The target is the ribonuclease VapC from Hyphomicrobiales, and the binder is a nanobody, numbered sequentially along its chain. The site is a largely helical surface that mixes hydrophobic and charged side chains, bordered by loops. All structures here are modelled, and every effect on binding comes from a computed interface score rather than an experiment.

Target sequence: MSELVVDASVATCWFVREAATEKANGLIAATANLVAPSLMLAELANTLWKKTRRGEIRADLAEAGLREIRRFVPLIVELPDLIPPALALAQELGHPVYDCVYLALARRRGAPFVTLDRVLTARLAGTRYASDTVLLDDWKGH

Starting nanobody: DVQLQASGGGSVQAGGSLRLSCVASQNLSSFIALGWYRQVPGSQRERVALIVFGNTEVAGSVEGRFTISRDNAKNSIYLQMNNLKPEDSAVYYCRARYYGGYWGQGTQVTVSS

Backbone model:
């Protein structure tokens, strides 16, 4: 059973219609199991709160999305053990630790990090980490 | 164990309509994704329609012709197929995702020109 790491930007697409919603739904339809660090829950909550303030989603639907996220992403990995490798990656790559938490998880699990983050993906191109991420737009499904 | 029973297939002339049904053995609210797929012999199954959370979508090849819906009271998922074409001929499968993915038995749709 294959695994994919996802972040809050991808997860938001399931609860708020975004340009990438159809591709994000493809991840749910696929057979792969979705994984995220516990950090993703906090980031998702913050994103949904901001969108509620802007009227992009009702507060009750934002709350429902947060209750349902663990059914979409059944494997949540605790953050403390990811921090040391994330810091090492951040120092090597010159990139913020928060994003490197996802990369550290992807490497630990042998699972690609599927993301909307073009800056991170471009940063990893040409490094030994290039295969550890894939843009959602480029993910082929299976 | 989740069981899915698909029905409603059959033969129809091009331009006609069919409605496929799929009855689940569990409450539909327990699934995170519900969908219809189709397969032509020698090919991979292709996704035709999907429901995730509150969003529905259909494949580009059937947009405007096919509609997916659900009836929670009957634990049923439907695929309304209008303006059918010979290239829509396939075995159609329903699928529900709840931890693992569950497939129904296929139902044959044959569209004659």
């Amino acid at each position: 059973m294959s695994e994919l790491v996802v972040d809050a930007s991808v997860a938001t697409c399931w609860f708020v219609r975004e340009a990438a919603t159809e591709k994000a739904n493809g991840l749910i339809a696929a057979t792969a199991n979705l994984v995220a660090p516990s950090l993703m829950l906090a980031e998702l909550a913050n994103t949904l709160w901001k969108k509620t303030r802007r009227g992009e989603i009702r507060a009750d639907l934002a709350e429902a999305g947060l209750r349902e996220i663990r059914r979409f992403v059944p494997l949540i990995v605790e953050l403390p053990d990811l921090i040391p490798p994330a810091l090492a990656l951040a120092q090597e790559l010159g990139h913020p630790v928060y994003d490197c938490v996802y990369l550290a998880l992807a490497r630990r699990r042998g699972a690609p990090f599927v993301t909307l983050d073009r800056v991170l993906t471009a940063r990893l191109a040409g490094t030994r980490y290039a295969s550890d991420t894939v843009l959602l737009d480029d993910w082929k499904g299976h | 164990d989740v069981q899915l029973q698909a029905s409603g297939g059959g033969s129809v002339q091009a331009g006609g309509s069919l409605r496929l049904s799929c009855v689940a053995s569990q409450n539909l609210s327990s699934f995170i994704a519900l969908g219809w797929y189709r397969q032509v012999p020698g090919s991979q199954r292709e996704r035709v329609a999907l429901i995730v959370f509150g969003n529905t979508e259909v494949a580009g090849s059937v947009e405007g012709r096919f509609t997916i819906s659900r009836d929670n009271a009957k634990n049923s998922i439907y695929l309304q197929m209008n303006n059918l074409k010979p290239e829509d001929s396939a075995v159609y499968y329903c699928r529900a995702r709840y931890y693992g993915g569950y497939w129904g038995q296929g139902t044959q749709v044959t569209v004659s020109s």

Each candidate carries substitutions in the nanobody and is compared with the parent sequence, the best design up to that point.

What happens with S30W and I32Q in CDR1? S30 makes a backbone hydrogen bond with target R71, and I32 rests against target I28, R71 and F72. Predicted affinity falls, and the candidate has no reliable pose. Polar glutamine may suit that hydrophobic patch poorly, though the bulky tryptophan could also be responsible.

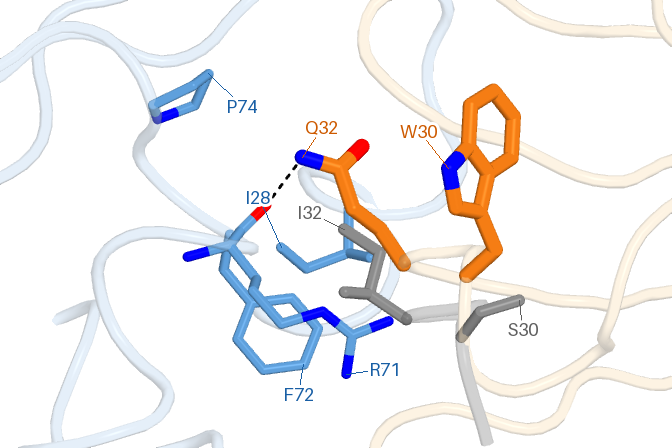
I32Q and S30W near target I28, R71 and F72, with old side chains gray, new ones orange and target residues blue. Dashes in these pictures mark polar contacts in a single prediction; the description keeps to bonds found in a majority of the models.

How does F31E fare with R97W? F31 in CDR1 only grazes target R71, while R97 in CDR3 lies against target I28 and hydrogen-bonds to the backbone of target I28, A30 and A32. The pair is predicted to impair binding, leaving the placement uncertain. Tryptophan probably cannot replace arginine's reach and its several hydrogen-bond donors.

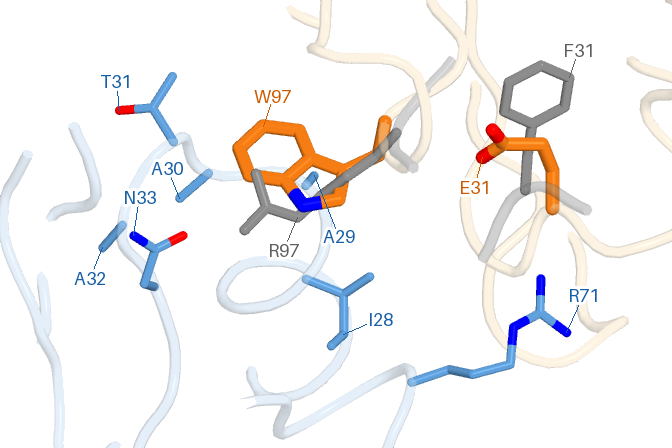
R97W and F31E, overlaid on the parent's pose, near target I28, A30, A32 and R71.

What do F53L, E57L and R95K do together? In CDR2, F53 contacts target F15, G65 and F72, and E57 sits beside target E22 while hydrogen-bonding to target N25. R95 in CDR3 bonds to the backbone of target A29. This candidate is inferior by the score and lacks a dependable pose. Lost aromatic surface or disrupted hydrogen bonds could each explain it.

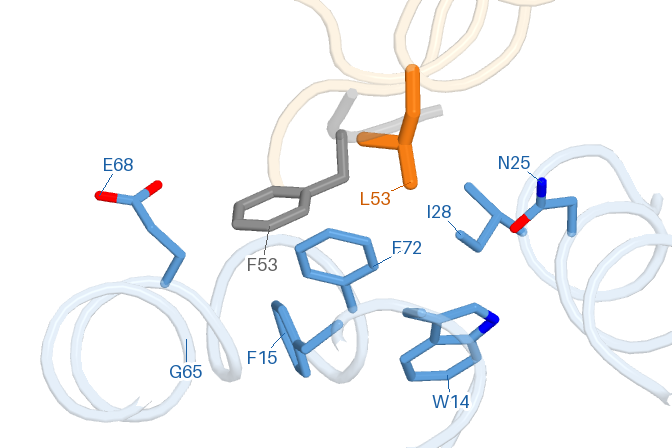
F53L among target F15, G65 and F72.

What follows from R95M and R97S? These CDR3 arginines hydrogen-bond to the target backbone, R95 at A29 and R97 at I28, A30 and A32. Predicted affinity falls, with no clear binding mode. Methionine's side chain cannot donate hydrogen bonds and serine's is short, so the target's carbonyls likely lose their partners.

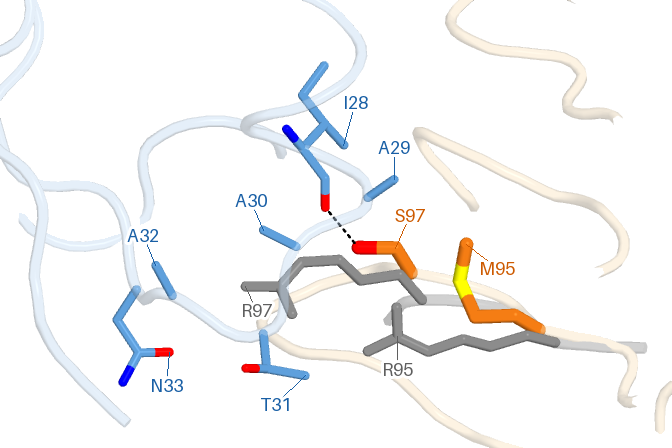
R97S and R95M beside target I28, A29, A30 and A32.

How does S29I combine with S30W? Both CDR1 serines bond to target R71 through their backbones. The substitutions are predicted to impair binding, and the model cannot place the nanobody with confidence. Backbone bonds need no particular side chain, but these larger hydrophobic residues might shift the loop that presents them.

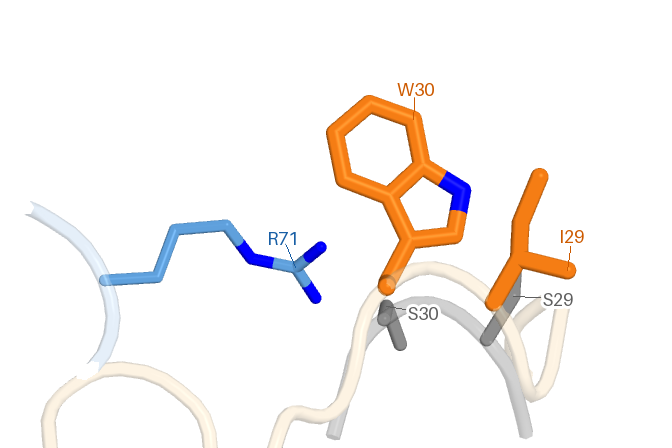
S30W and S29I near target R71.

What is the effect of I32Q with L50A? I32 meets target I28, R71 and F72, and L50 in CDR2 covers target N25 and A29. By the score the candidate is inferior, and its pose is unresolved. Both substitutions remove hydrophobic surface, which plausibly weakens packing against the target helices.

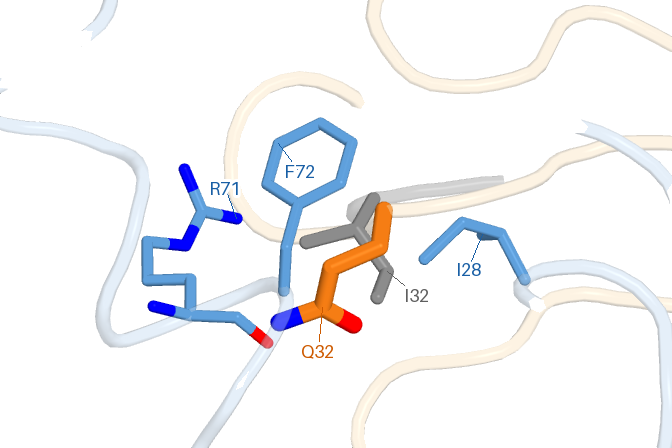
I32Q, overlaid on the parent's pose, near target I28, R71 and F72.

What about F31Q, L50Q and V52N? F31 brushes target R71, L50 touches target N25 and A29, and V52 in CDR2 sits against target N25 and F72. Predicted affinity falls, and no trustworthy pose emerges. Amides are costly to bury without hydrogen-bond partners, which may matter at 50 and 52.

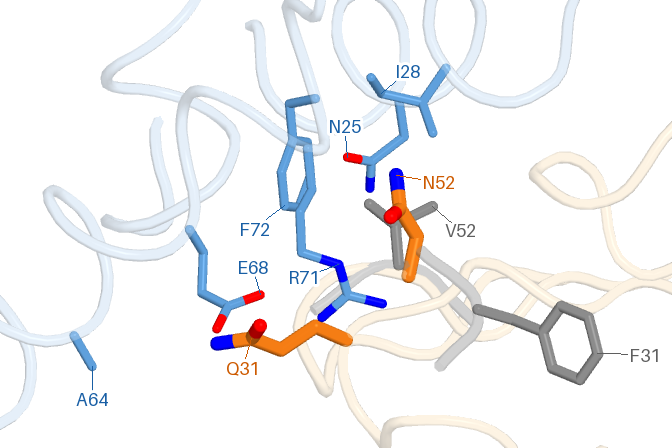
F31Q and V52N, overlaid on the parent's pose, near target N25, R71 and F72.

How do F31T, A33T and R97I perform? In CDR1, F31 and A33 make only glancing contact with target R71 and I28, respectively, while R97 bonds to the target backbone at I28, A30 and A32. The combination is predicted to impair binding, with the placement in doubt. Isoleucine cannot supply those bonds, though the threonines may share the blame.

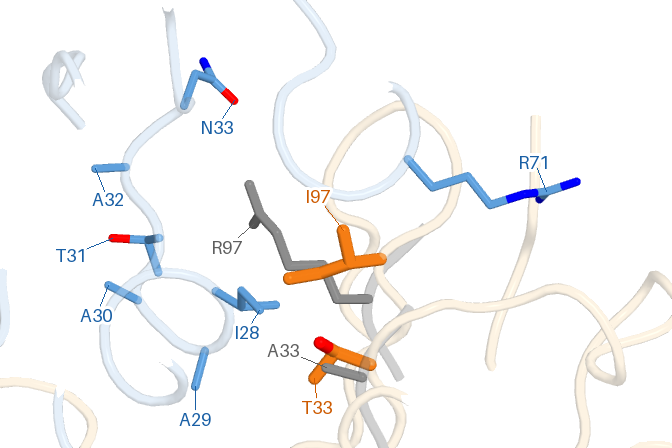
R97I and A33T near target I28, A30 and A32.

What comes of S29N and E57Q? S29 has a backbone bond to target R71, and E57 bonds to target N25 while lying close to the like-charged target E22. Predicted affinity rises sharply, making this candidate the parent sequence. N29 keeps the R71 bond, and Q57 keeps the N25 bond while adding one to the backbone of target E22. The neutral amide probably relieves charge repulsion while supplying a donor, although the two substitutions are not tested separately.

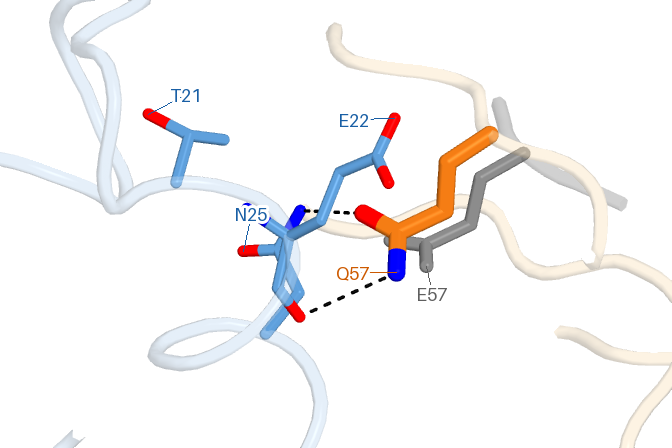
E57Q beside target T21, E22 and N25.

What do S30R, R97K and G100N bring? S30 bonds through its backbone to target R71, R97 bonds to the target backbone at I28, A30 and A32, and G100 in CDR3 has no lasting target contact. The candidate is superior by the score and becomes the parent sequence. R30 retains the R71 bond, K97 retains those to I28 and A30, and N100 makes no steady contact. Lysine seems an adequate donor here, but these contacts do not explain the gain.

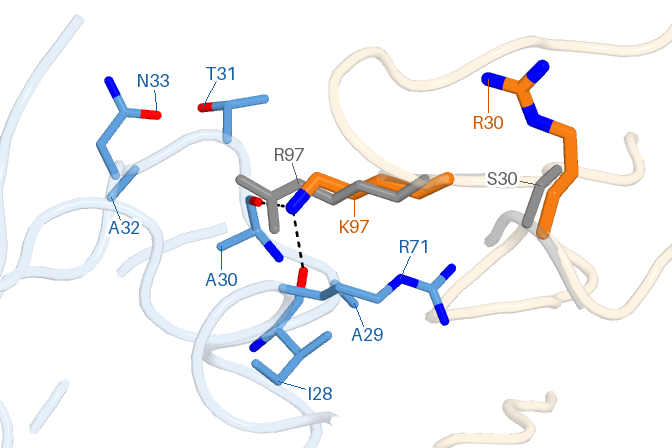
R97K and S30R near target I28, A30 and R71.

What happens when N55F joins Q57L in CDR2? N55 touches target T21 and bonds to the backbone of target W14, while Q57 bonds to target N25 and the backbone of target E22. Predicted affinity falls steeply, and the pose becomes unreliable. Neither new side chain can hydrogen-bond, suggesting that this edge of the site needs polar partners.

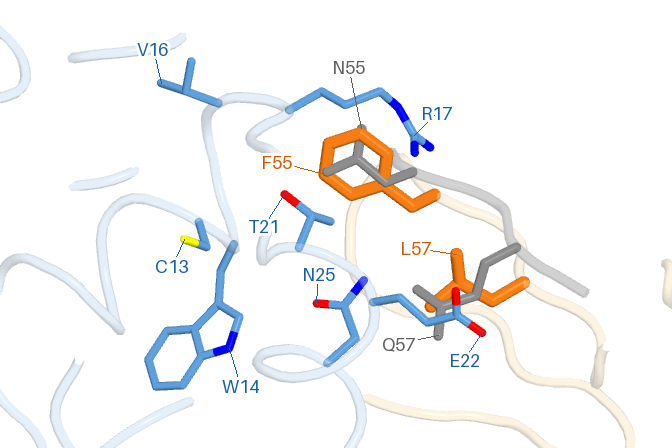
N55F and Q57L near target W14, T21, E22 and N25.

How does F31S fare with K97E? F31 skims target R71, and K97 bonds to the backbone of target I28 and A30. The pair is predicted to impair binding severely, with no convincing pose. Glutamate likely presents negative charge to carbonyl oxygens that need a donor. Removing F31's ring might also unsettle CDR1.

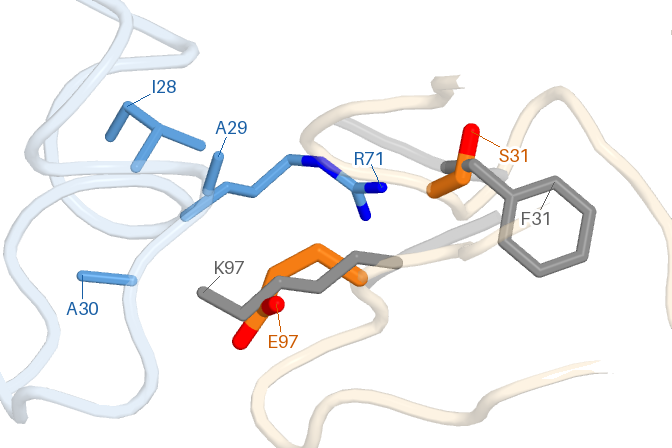
K97E and F31S near target I28, A30 and R71.

What results from N29S and V58P? In this comparison N29 only lightly contacts target R71, and V58 in CDR2 has no steady target contact. The candidate is far inferior by the score. S29 and P58 engage the target no more than before. Elsewhere, nanobody N55 and T56 lose hydrogen bonds to target W14 and R17, and framework R47 leaves target A29, despite some new packing such as nanobody F53 on target F72. Proline may distort CDR2, but its effect is not isolated.

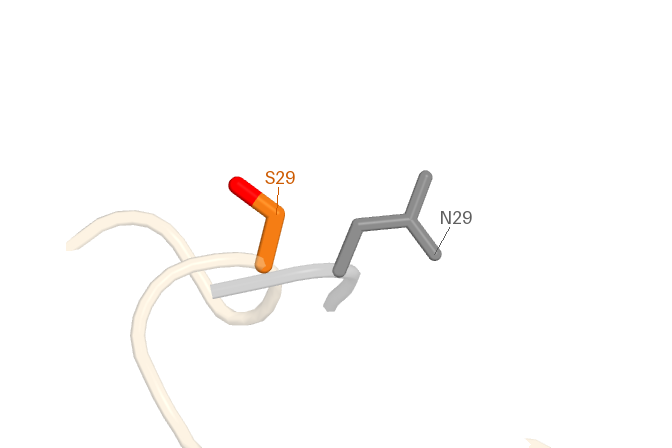
N29S, with no target residue close enough to be drawn.

What do G54I and T56S do in CDR2? G54 makes no lasting target contact, and T56 bonds through its backbone to target R17. They are predicted to improve binding, and this candidate becomes the parent sequence. I54 reaches target L61, S56 keeps the R17 bond, and nanobody F53 gains contact with target G65, though nanobody N55 loses its bond to target W14. The added hydrophobic packing plausibly outweighs that loss.

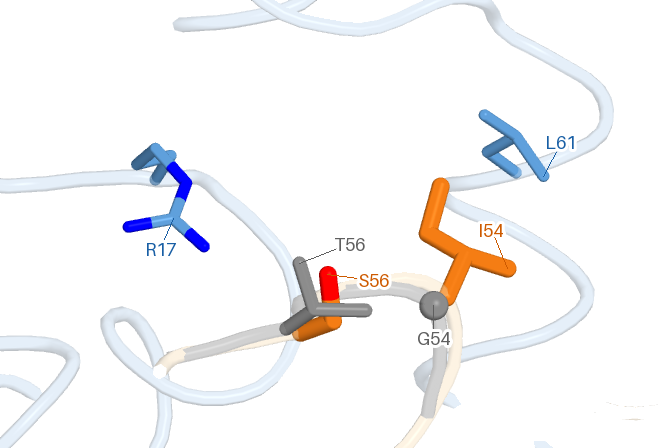
T56S and G54I beside target R17 and L61.

How do I54G and Q57F perform? I54 leans on target L61, and Q57 hydrogen-bonds to target N25 and the backbone of target E22. Predicted affinity falls a long way. G54 loses the L61 contact, and F57 lies against target R17 and T21 without glutamine's bonds. Nanobody V52 and K97 also lose packing against target I28 and A29, respectively. The ring's contacts appear to be poor compensation.

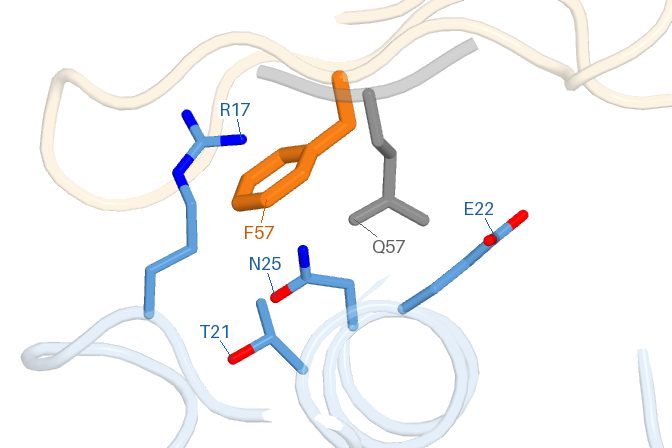
Q57F near target R17, T21, E22 and N25.

What about R30Y, V52I and Y99W? R30 has a backbone bond to target R71, V52 nestles against target N25, I28 and F72, and Y99 in CDR3 rests on target P74. The score rates this candidate inferior. Each new residue keeps its predecessor's partners, so the contacts offer no explanation.

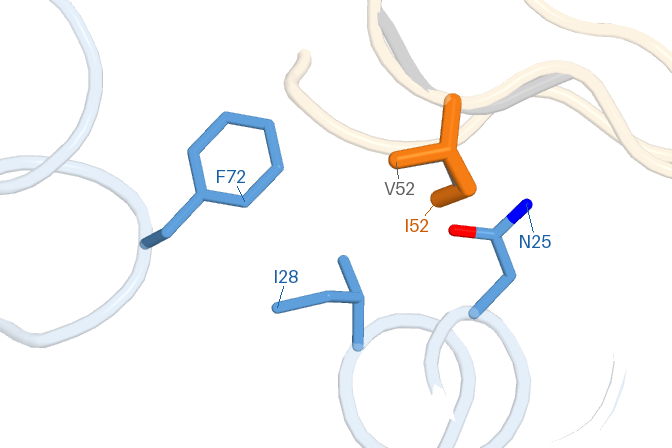
V52I among target N25, I28 and F72.

What is the effect of N29E, F53S and Y98E? N29 bonds through its backbone to target R71, F53 contacts target F15, A64 and G65, and Y98 in CDR3 lies against target R71. Together they are predicted to impair binding greatly. E29 keeps its bond, but S53 only grazes target F72, E98 has no steady contact, and nanobody S56 loses its bond to target R17. Removing the aromatic rings likely costs packing that negative charge near R71 does not repay.

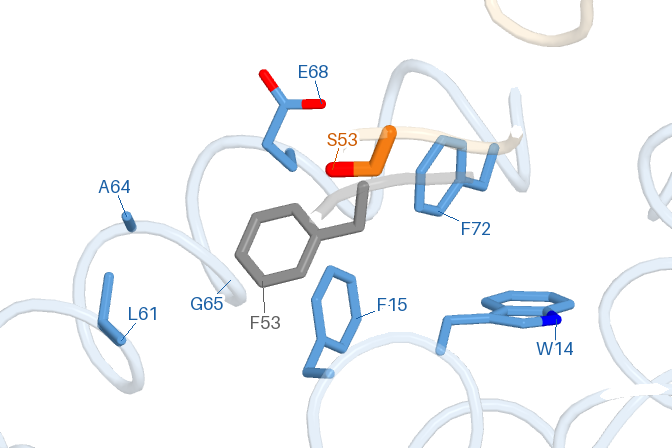
F53S near target F15, A64, G65 and F72.

The best design overall carries S29N, S30R, G54I, T56S, E57Q, R97K and G100N. It is far superior to the starting nanobody by the score, and its modelled interface is confident.

Final nanobody: DVQLQASGGGSVQAGGSLRLSCVASQNLNRFIALGWYRQVPGSQRERVALIVFINSQVAGSVEGRFTISRDNAKNSIYLQMNNLKPEDSAVYYCRAKYYNGYWGQGTQVTVSS

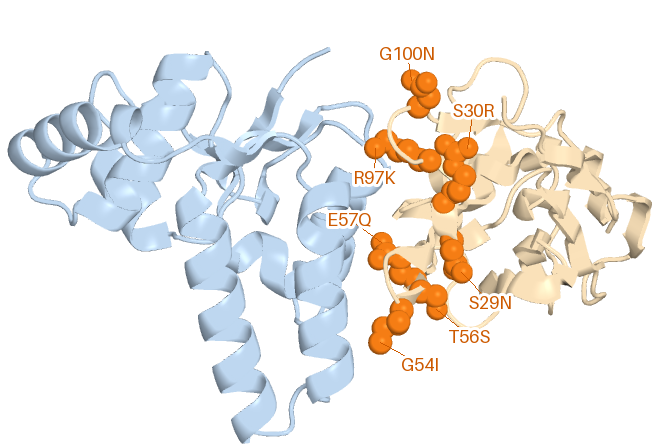
The final complex, with the target pale blue, the nanobody pale orange and side chains that differ from the start as orange spheres.

What does this target want from a binder? The predictions favor a hydrophobic center, with nanobody I32, L50 and V52 covering target I28, A29 and F72, an aromatic at 53 facing target F15, and isoleucine at 54 reaching target L61. Around it, they favor glutamine at 57 beside target E22 and N25, and long, positively charged donors at 95 and 97 for the target backbone from I28 to A30. Nanobody positions 29 and 30 hold target R71, and 56 holds target R17, through backbone bonds, while Y98 and Y99 lie against target R71 and P74.

Because substitutions come in groups, each preference is an inference. The predictions argue against polar or smaller residues in the center, acidic or hydrophobic side chains at 57 and 97, replacement of F31, tryptophan at 30 and proline at 58.